# Side-chain swaps in a nanobody against a stress responsive alpha-beta barrel domain protein

The target is a stress responsive alpha-beta barrel domain protein from Bacillota, or possibly one domain of it: MIQHIVMFKFKESANGKTKAENLREAKEKMMALKDQIPEIQEMEVHFAAEGAAPTNYDYILVSKFNNMEELAIYQKHPAHVAFGKFVTELREPDGRACMDYVL

The starting binder is a nanobody of 123 residues: EVQLVESGGGVVQPGGSLRLSCAASGFAVSKNTMYWYRQAAGIERELIASIRRKGRPWYVDSVKGRFTISRDNSENTMYLQMNSLRAEDTGLYYCAALIPSKEDGIWDVELYWGQGTLVTVSS

This is the structural model for those sequences.
Amino acid sequence: MIQHIVMFKFKESANGKTKAENLREAKEKMMALKDQIPEIQEMEVHFAAEGAAPTNYDYILVSKFNNMEELAIYQKHPAHVAFGKFVTELREPDGRACMDYVL
Amino acid sequence: EVQLVESGGGVVQPGGSLRLSCAASGFAVSKNTMYWYRQAAGIERELIASIRRKGRPWYVDSVKGRFTISRDNSENTMYLQMNSLRAEDTGLYYCAALIPSKEDGIWDVELYWGQGTLVTVSS
Repeated sequence: MIQHIVMFKFKESANGKTKAENLREAKEKMMALKDQIPEIQEMEVHFAAEGAAPTNYDYILVSKFNNMEELAIYQKHPAHVAFGKFVTELREPDGRACMDYVL
Repeated sequence: EVQLVESGGGVVQPGGSLRLSCAASGFAVSKNTMYWYRQAAGIERELIASIRRKGRPWYVDSVKGRFTISRDNSENTMYLQMNSLRAEDTGLYYCAALIPSKEDGIWDVELYWGQGTLVTVSS
């Protein structure tokens, strides 16, 4: 099993919406991928806790895949690519961190 | 060379049935996740069904119970059986495959599309 962790730092506003609105929309769109992309074994999205340091990331994806091959398939899936373009407009340009590890 | 060729599209009345075929070459359908998409006029392609290398098929809610994805490994062909067709099922139907390869310890993945086959459900 592969654990795929992604964190985003969101802009204070983007596309005419607040950070809070954009976080909720991004979570909704990310969770919708679970039904479309069979390689996703598990998927959770969480927001920063109230009172967390303001320099911390705002958004975390916690997901699981059977292996690195299936993770690569997920990353190239058209629905995931579309999500990536969408979230790029919402996050800071250097506001993405990712780690993949073996479970 | 990877190729995907759809066939079986046509004109049917509402409530009718069609079976689409996707003949594949350059890879084994048994070893890859394969997809059916449809595209109505003026709309982006919609994923409607997938069949995994292992495990159960997936369907979008609008076709669940009416469409069945399957494959025949000896013919290297994927199928979509479409029953109880509706006017809103009209569109261009594509098969697709995400084909992984590994170079220097790193997985790369390429997306391949067929040319599409037209399904028209006349009211």

The site is largely helical and is built around target Q36, P38 and E39 and the stretch from N66 to P78. It offers acidic side chains (E39, E69, E70), nonpolar surface (P38, M68, A72, I73, P78), and the neighbouring K76 and H77. The starting binder reaches it with all three complementarity-determining regions (CDRs) and part of its framework. Numbering runs sequentially along each chain and follows no antibody scheme.

All structures and binding changes described here are computed, with none measured in the laboratory. Each design is made from, and compared with, the baseline, meaning the best design up to that point.

## Design 1: T33I

The predicted verdict on T33I is that binding worsens. In CDR1, T33 forms a hydrogen bond with target E39, whereas the isoleucine variant cannot be placed reliably on the target. A plausible reason is that a larger, purely nonpolar side chain suits a neighbouring carboxylate poorly. The starting binder remains the baseline.

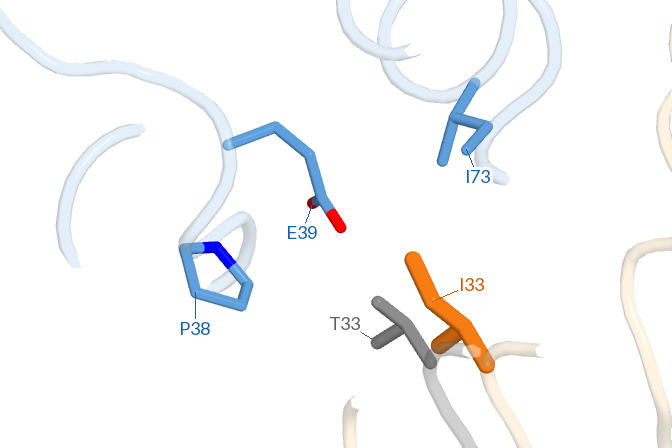
T33I beside target P38, E39 and I73, with the old side chain in gray, the new one in orange and target residues in blue. These views use one predicted model apiece and draw its polar contacts as dashes; the description keeps to bonds found in a majority of the models.

## Design 2: R52L+W107S

The binder receives R52L+W107S, and the computed outcome is a decline in binding. R52 in CDR2 lies against target P38 and hydrogen-bonds to its backbone, while W107 in CDR3 covers target M68 and E69. Leucine cannot make that bond and serine offers little surface. With no dependable structure for the variant, either swap could be responsible.

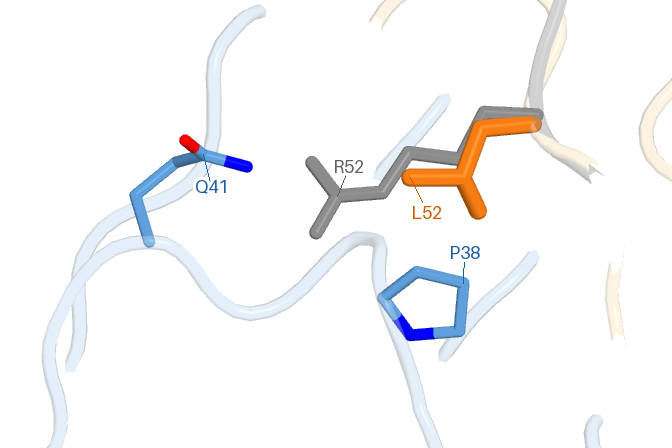
R52L overlaid on the baseline pose, near target P38 and Q41.

## Design 3: K54R+V109A

According to the prediction, K54R+V109A probably boosts affinity. K54 in CDR2 has no consistent partner, but arginine forms a salt bridge with target E70. In CDR3, V109 touches target A72, I73 and K76, of which alanine keeps only K76. The binder shifts, and its R52 loses the hydrogen bond to the target backbone. Arginine's longer reach may help, as may the room alanine frees, but the two are not separated here. Both swaps enter the baseline.

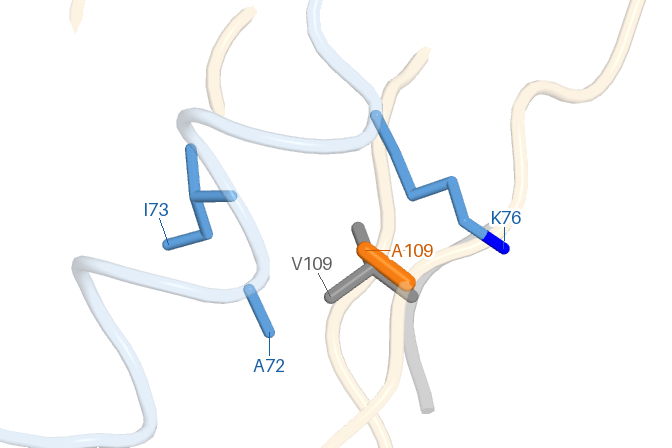
V109A with target A72, I73 and K76.

## Design 4: Y35R+R52K

Carrying Y35R+R52K, the binder forms a modelled interaction far weaker than the baseline's. Y35 in CDR1 rests on target H77 and P78, and binder R52 on target P38; after the swaps, no clear binding arrangement emerges. Lysine preserves the charge at position 52, so replacing the aromatic ring is the more drastic chemical change, although its share of the loss is unknown.

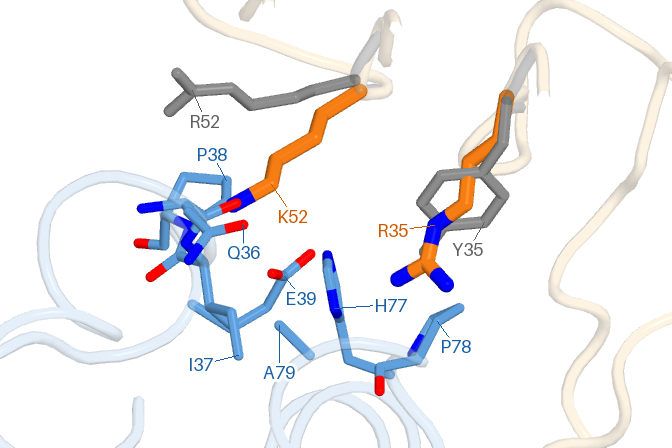
Y35R+R52K overlaid on the baseline pose, with target Q36, P38, H77 and P78.

## Design 5: Y35Q+L98V

In silico, Y35Q+L98V should lower affinity sharply. L98 in CDR3 sits against target I73, K76 and H77, sharing H77 with binder Y35. The variant's position on the target is uncertain. Glutamine lacks a ring and valine is shorter than leucine, so together they may leave this patch poorly filled.

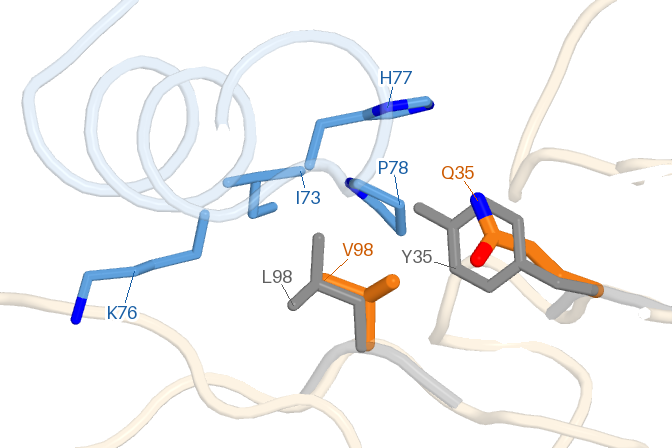
Y35Q+L98V superposed on the baseline pose, near target I73, K76, H77 and P78.

## Design 6: W107L

Given W107L, predicted binding drops steeply. Tryptophan spans target M68 and E69, and with leucine in its place no trustworthy complex is obtained. Because this swap stands alone, the loss belongs to position 107. Hydrophobicity by itself appears insufficient, and the broad, flat indole is probably what this surface needs.

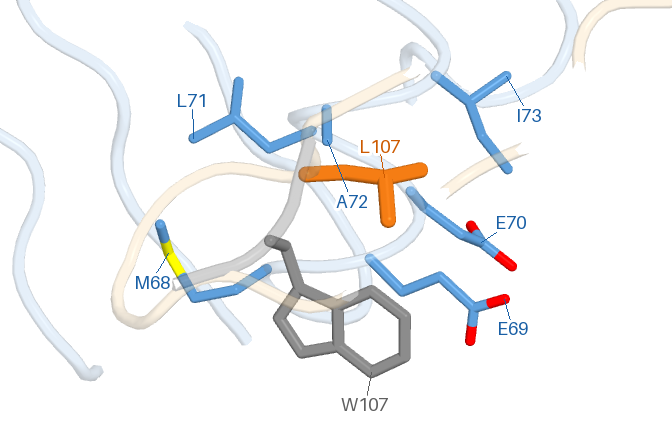
W107L overlaid on the baseline pose, along target residues M68 to I73.

## Design 7: R52G

For R52G, the computed verdict is much improved binding. Arginine lies against target P38, which glycine only grazes. Binder R56 now settles onto that proline, while binder L98 loses contact with target H77. Removing a bulky side chain may relieve crowding or let CDR2 adopt a better backbone shape, which suggests that a residue can touch the target and still be a burden. R52G joins the baseline.

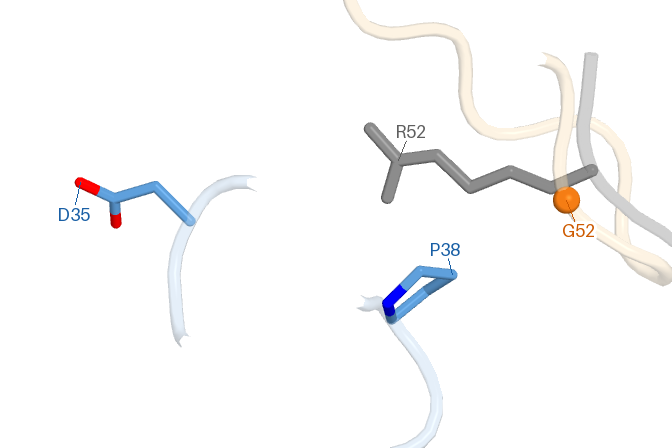
R52G with target D35 and P38.

## Design 8: Y35S+W58T

The swaps Y35S+W58T are introduced, and the predicted result is weaker binding. Serine gives up target P78 and scarcely reaches H77. In CDR2, W58 leans on target Q36, whereas threonine contacts D35, Q36 and P38 and hydrogen-bonds to the Q36 backbone.

Elsewhere, binder T33 and L47 engage target E39 and Q36, while binder R53 and R56 lose their packing on target I73 and P38, respectively. The new contacts apparently fail to compensate for these losses and the missing aromatic rings, and neither swap is kept.

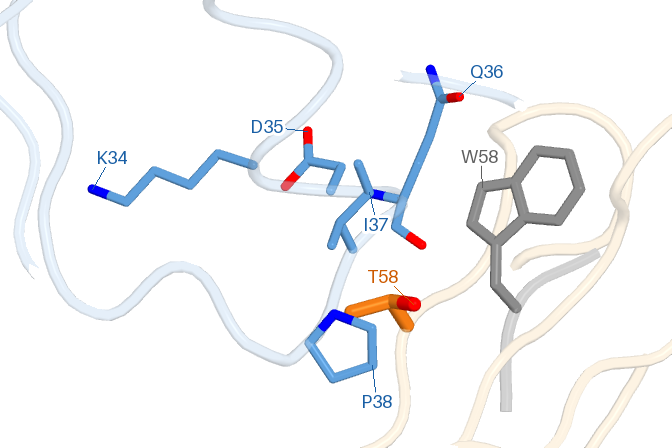
W58T beside target residues K34 to P38.

## Design 9: R56W+A109Y

As modelled, R56W+A109Y probably lowers affinity a great deal. In the baseline, R56 hydrogen-bonds to the backbone of target K34 and D35 and rests on P38, and binder A109 meets target K76. The variant has no well-defined placement. Lost hydrogen bonds or crowding by the large rings could each contribute.

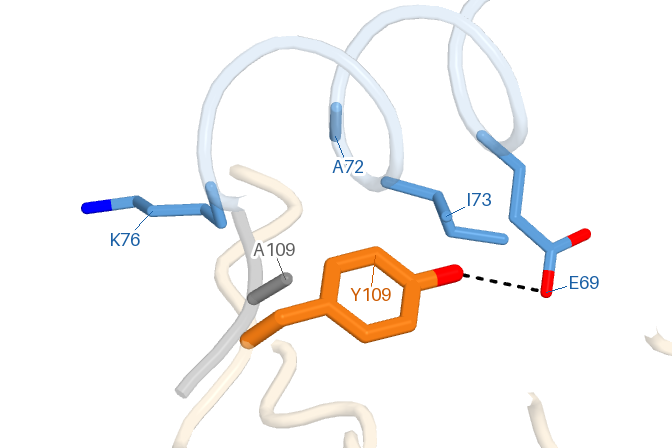
A109Y with target E69, A72, I73 and K76.

## Design 10: W107N+D108L

With W107N+D108L, the binder is expected to hold the target far more weakly than the baseline does. These CDR3 swaps remove the indole over target M68 and E69 and the salt bridge from D108 to target K76, and no reliable structure results. The outcome agrees with W107L, though this pair cannot show what D108 contributes.

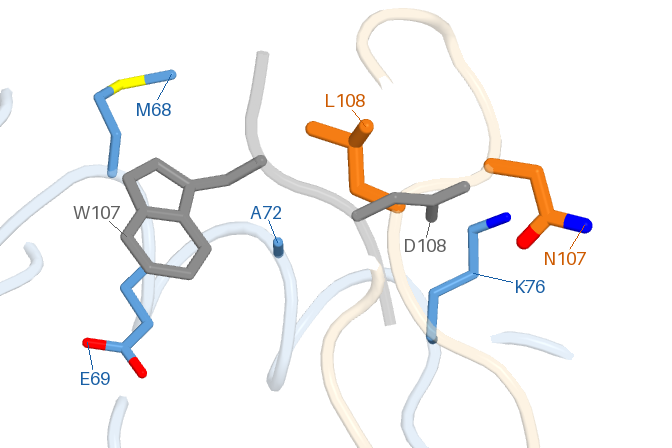
W107N+D108L superposed on the baseline pose, with target M68, E69, A72 and K76.

## Design 11: Y35K

By computation, Y35K should reduce affinity severely. Tyrosine lies against the rings of target H77 and P78, and the lysine variant cannot be positioned with confidence. This design isolates position 35 and suggests that a flexible, charged chain is a poor substitute for a flat aromatic face.

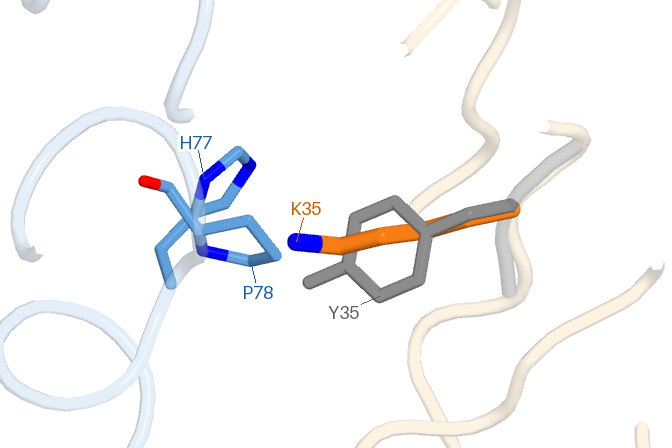
Y35K overlaid on the baseline pose, beside target H77 and P78.

## Design 12: W107M+A109D

Modelled binding falls heavily with W107M+A109D. The baseline residues touch target M68 and E69 (from W107) and K76 (from A109), but the variant's contacts are too uncertain to describe. Methionine, like leucine, lacks the indole's breadth. Aspartate might in principle pair with target K76, yet burying a carboxylate is costly, and its separate effect is unknown.

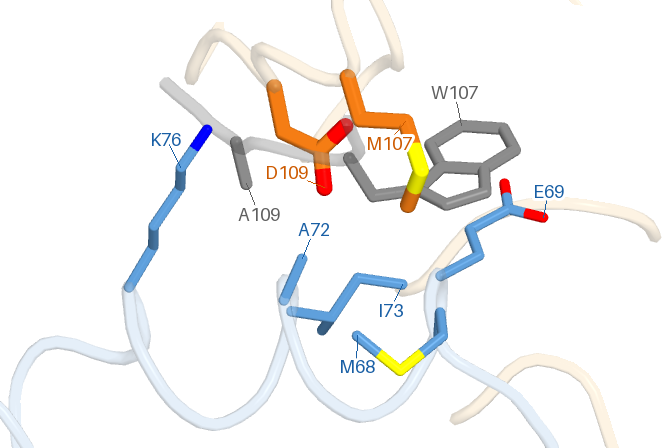
W107M+A109D with target M68, E69, A72, I73 and K76.

## Design 13: L98M+A109F

The verdict predicted for L98M+A109F is much worse binding. Phenylalanine extends position 109 from target K76 to E69, A72 and I73 as well, while methionine keeps target K76 but loses I73. Binder P100 parts from target E69 and I73, and binder Y37 from target P78, although binder T33 gains a hydrogen bond to target E39. The phenyl ring may act as a wedge, making its own contacts at its neighbours' expense.

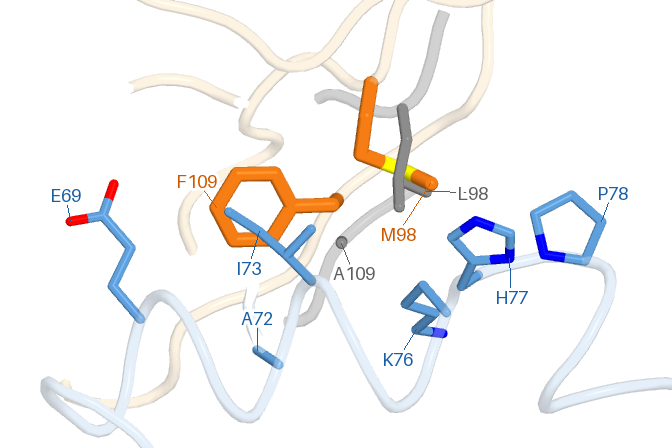
L98M+A109F among target E69, A72, I73, K76, H77 and P78.

## Design 14: D108Y

A single swap, D108Y, is made, and computed binding is essentially unchanged. The salt bridge to target K76 disappears, and tyrosine merely brushes target A72. That ion pair seems to add little, as is common where water competes for the charges, which makes W107N the likelier cause of the loss in design 10. The baseline retains D108.

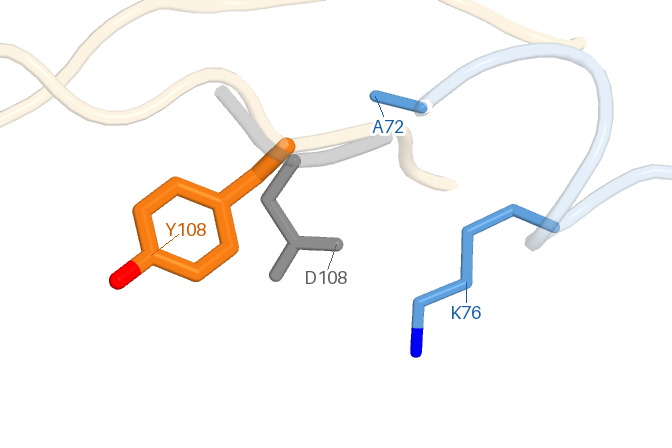
D108Y with target A72 and K76.

## Design 15: T33S+Y35K

The prediction is that T33S+Y35K probably weakens affinity greatly. T33 is only marginally in contact with target E39 and I73, and serine finds no lasting partner. Lysine at position 35 reaches target H77 but not P78. Since Y35K alone causes a large predicted loss, it could account for this result without any effect of T33S.

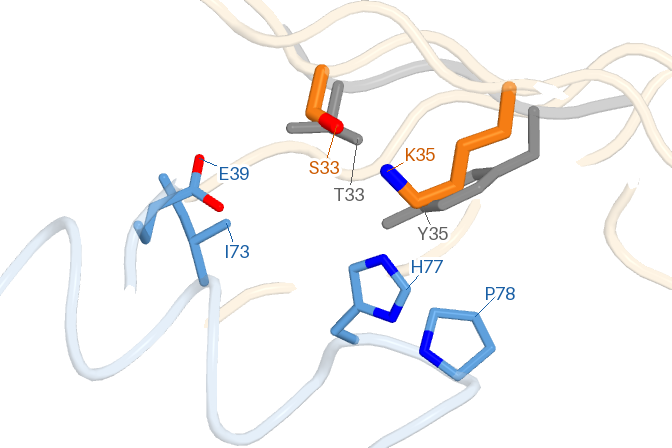
T33S+Y35K with target E39, I73, H77 and P78.

## Design 16: R56I+P100V

Bearing R56I+P100V, the binder makes a stronger predicted interaction than the baseline. Isoleucine stays on target P38 but gives up arginine's hydrogen bonds to the target backbone at K34 and D35. In CDR3, valine keeps proline's contact with target I73 but not with E69, and binder R53 also leaves I73.

These losses do not explain the gain. A compact nonpolar side chain may suit target P38 better, or removing the binder's proline may relax CDR3. Both swaps are carried forward.

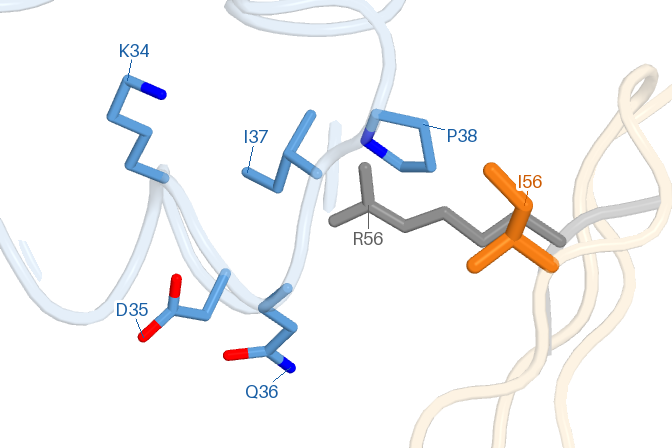
R56I beside target residues K34 to P38.

## Design 17: R54N+A109E

In silico, R54N+A109E should cut affinity substantially. In the baseline, R54 forms salt bridges with target E39 and E70, and binder A109 adjoins target K76. The variant yields no convincing complex. Removing a positive charge and adding a negative one plausibly disfavors an acidic site, and glutamate may also be too large for position 109.

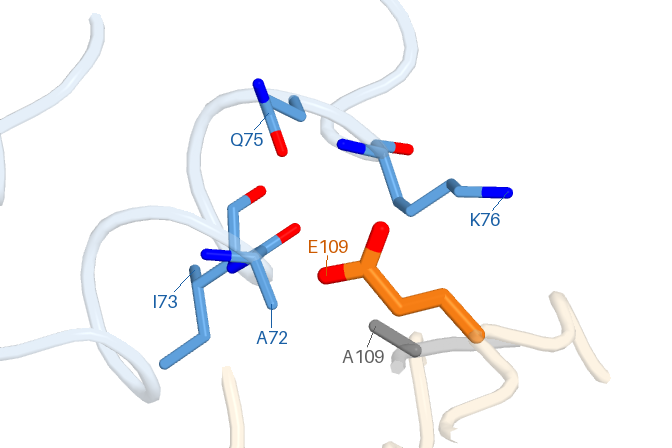
A109E overlaid on the baseline pose, near target A72, I73, Q75 and K76.

## Design 18: S50H+R54H

Given S50H+R54H, predicted binding rises. S50 in CDR2 hardly reaches target Q36, whereas histidine packs against and hydrogen-bonds to both Q36 and H77 of the target. H54 trades arginine's salt bridges for contact with target P38 and E39 and a hydrogen bond to E70. Binder R53 gains a salt bridge to target E70, and binder V100 now meets target E69.

Imidazole combines a flat surface with hydrogen-bonding atoms, which may suit these partly polar patches, although neither swap is assessed alone. Both pass into the baseline.

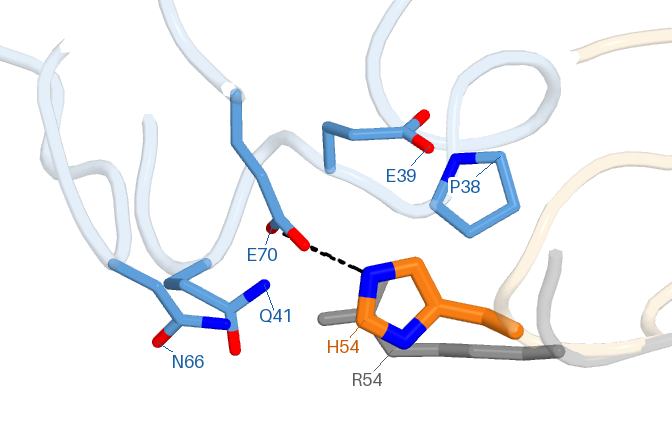
R54H with target P38, E39, Q41, N66 and E70.

## Design 19: Y35D+D108N

On Y35D+D108N, the computed verdict is that binding worsens greatly. Aspartate loses target P78 and only skims H77, while asparagine replaces the salt bridge to target K76 with faint contact at A72 and K76. Binder H50 loses its hydrogen bonds to target Q36 and H77 and its packing on Q36, touching P38 instead. Binder L98 and A109 pick up target H77 and A72, respectively. Given the tolerance of D108Y, the missing tyrosine is the likelier cause, and the baseline stands.

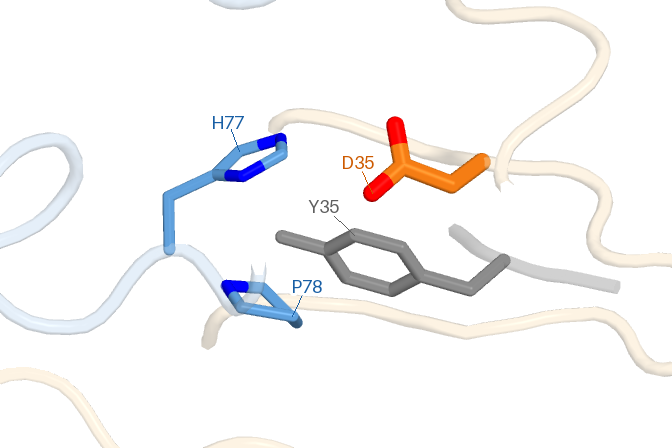
Y35D with target H77 and P78.

## The resulting binder and what the target favors

Design 18 ranks highest in the series. It differs from the start by S50H+R52G+K54H+R56I+P100V+V109A, has a confidently modelled interface, and is predicted to bind far better.

Its sequence is: EVQLVESGGGVVQPGGSLRLSCAASGFAVSKNTMYWYRQAAGIERELIAHIGRHGIPWYVDSVKGRFTISRDNSENTMYLQMNSLRAEDTGLYYCAALIVSKEDGIWDAELYWGQGTLVTVSS

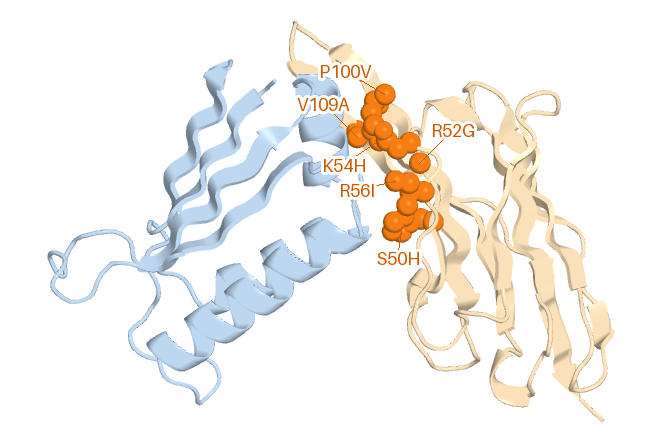
The whole final complex, with the target in pale blue, the binder in pale orange and side chains that differ from the start as orange spheres.

The predictions favor two aromatic anchors on the binder: Y35 against target H77 and P78, and W107 across target M68 and E69. Every design that replaces either ranks lower, and a single swap at each is enough for a large predicted loss. Aliphatic side chains accompany them, with binder L98, V100, A109 and L111 together covering target E69, I73, K76 and P78. Position 109 appears best kept small, since aromatic and acidic replacements all fare badly, though always alongside another swap.

In CDR2, the clearest preference is for glycine over arginine at position 52. Paired swaps also support isoleucine at 56 against target P38, and histidines at 50 and 54, which both pack and hydrogen-bond. Binder W58 rests on target Q36, and binder R53 supplies a positive charge for target E69 and E70. The salt bridge from binder D108, by contrast, appears dispensable.

The predictions argue against charged or small polar residues at position 35, smaller side chains at 107, isoleucine at 33, and bulk or negative charge at 109. They also caution against judging a swap by how much of the target it touches, because the favored designs keep both anchors in place and sometimes give up contacts around them.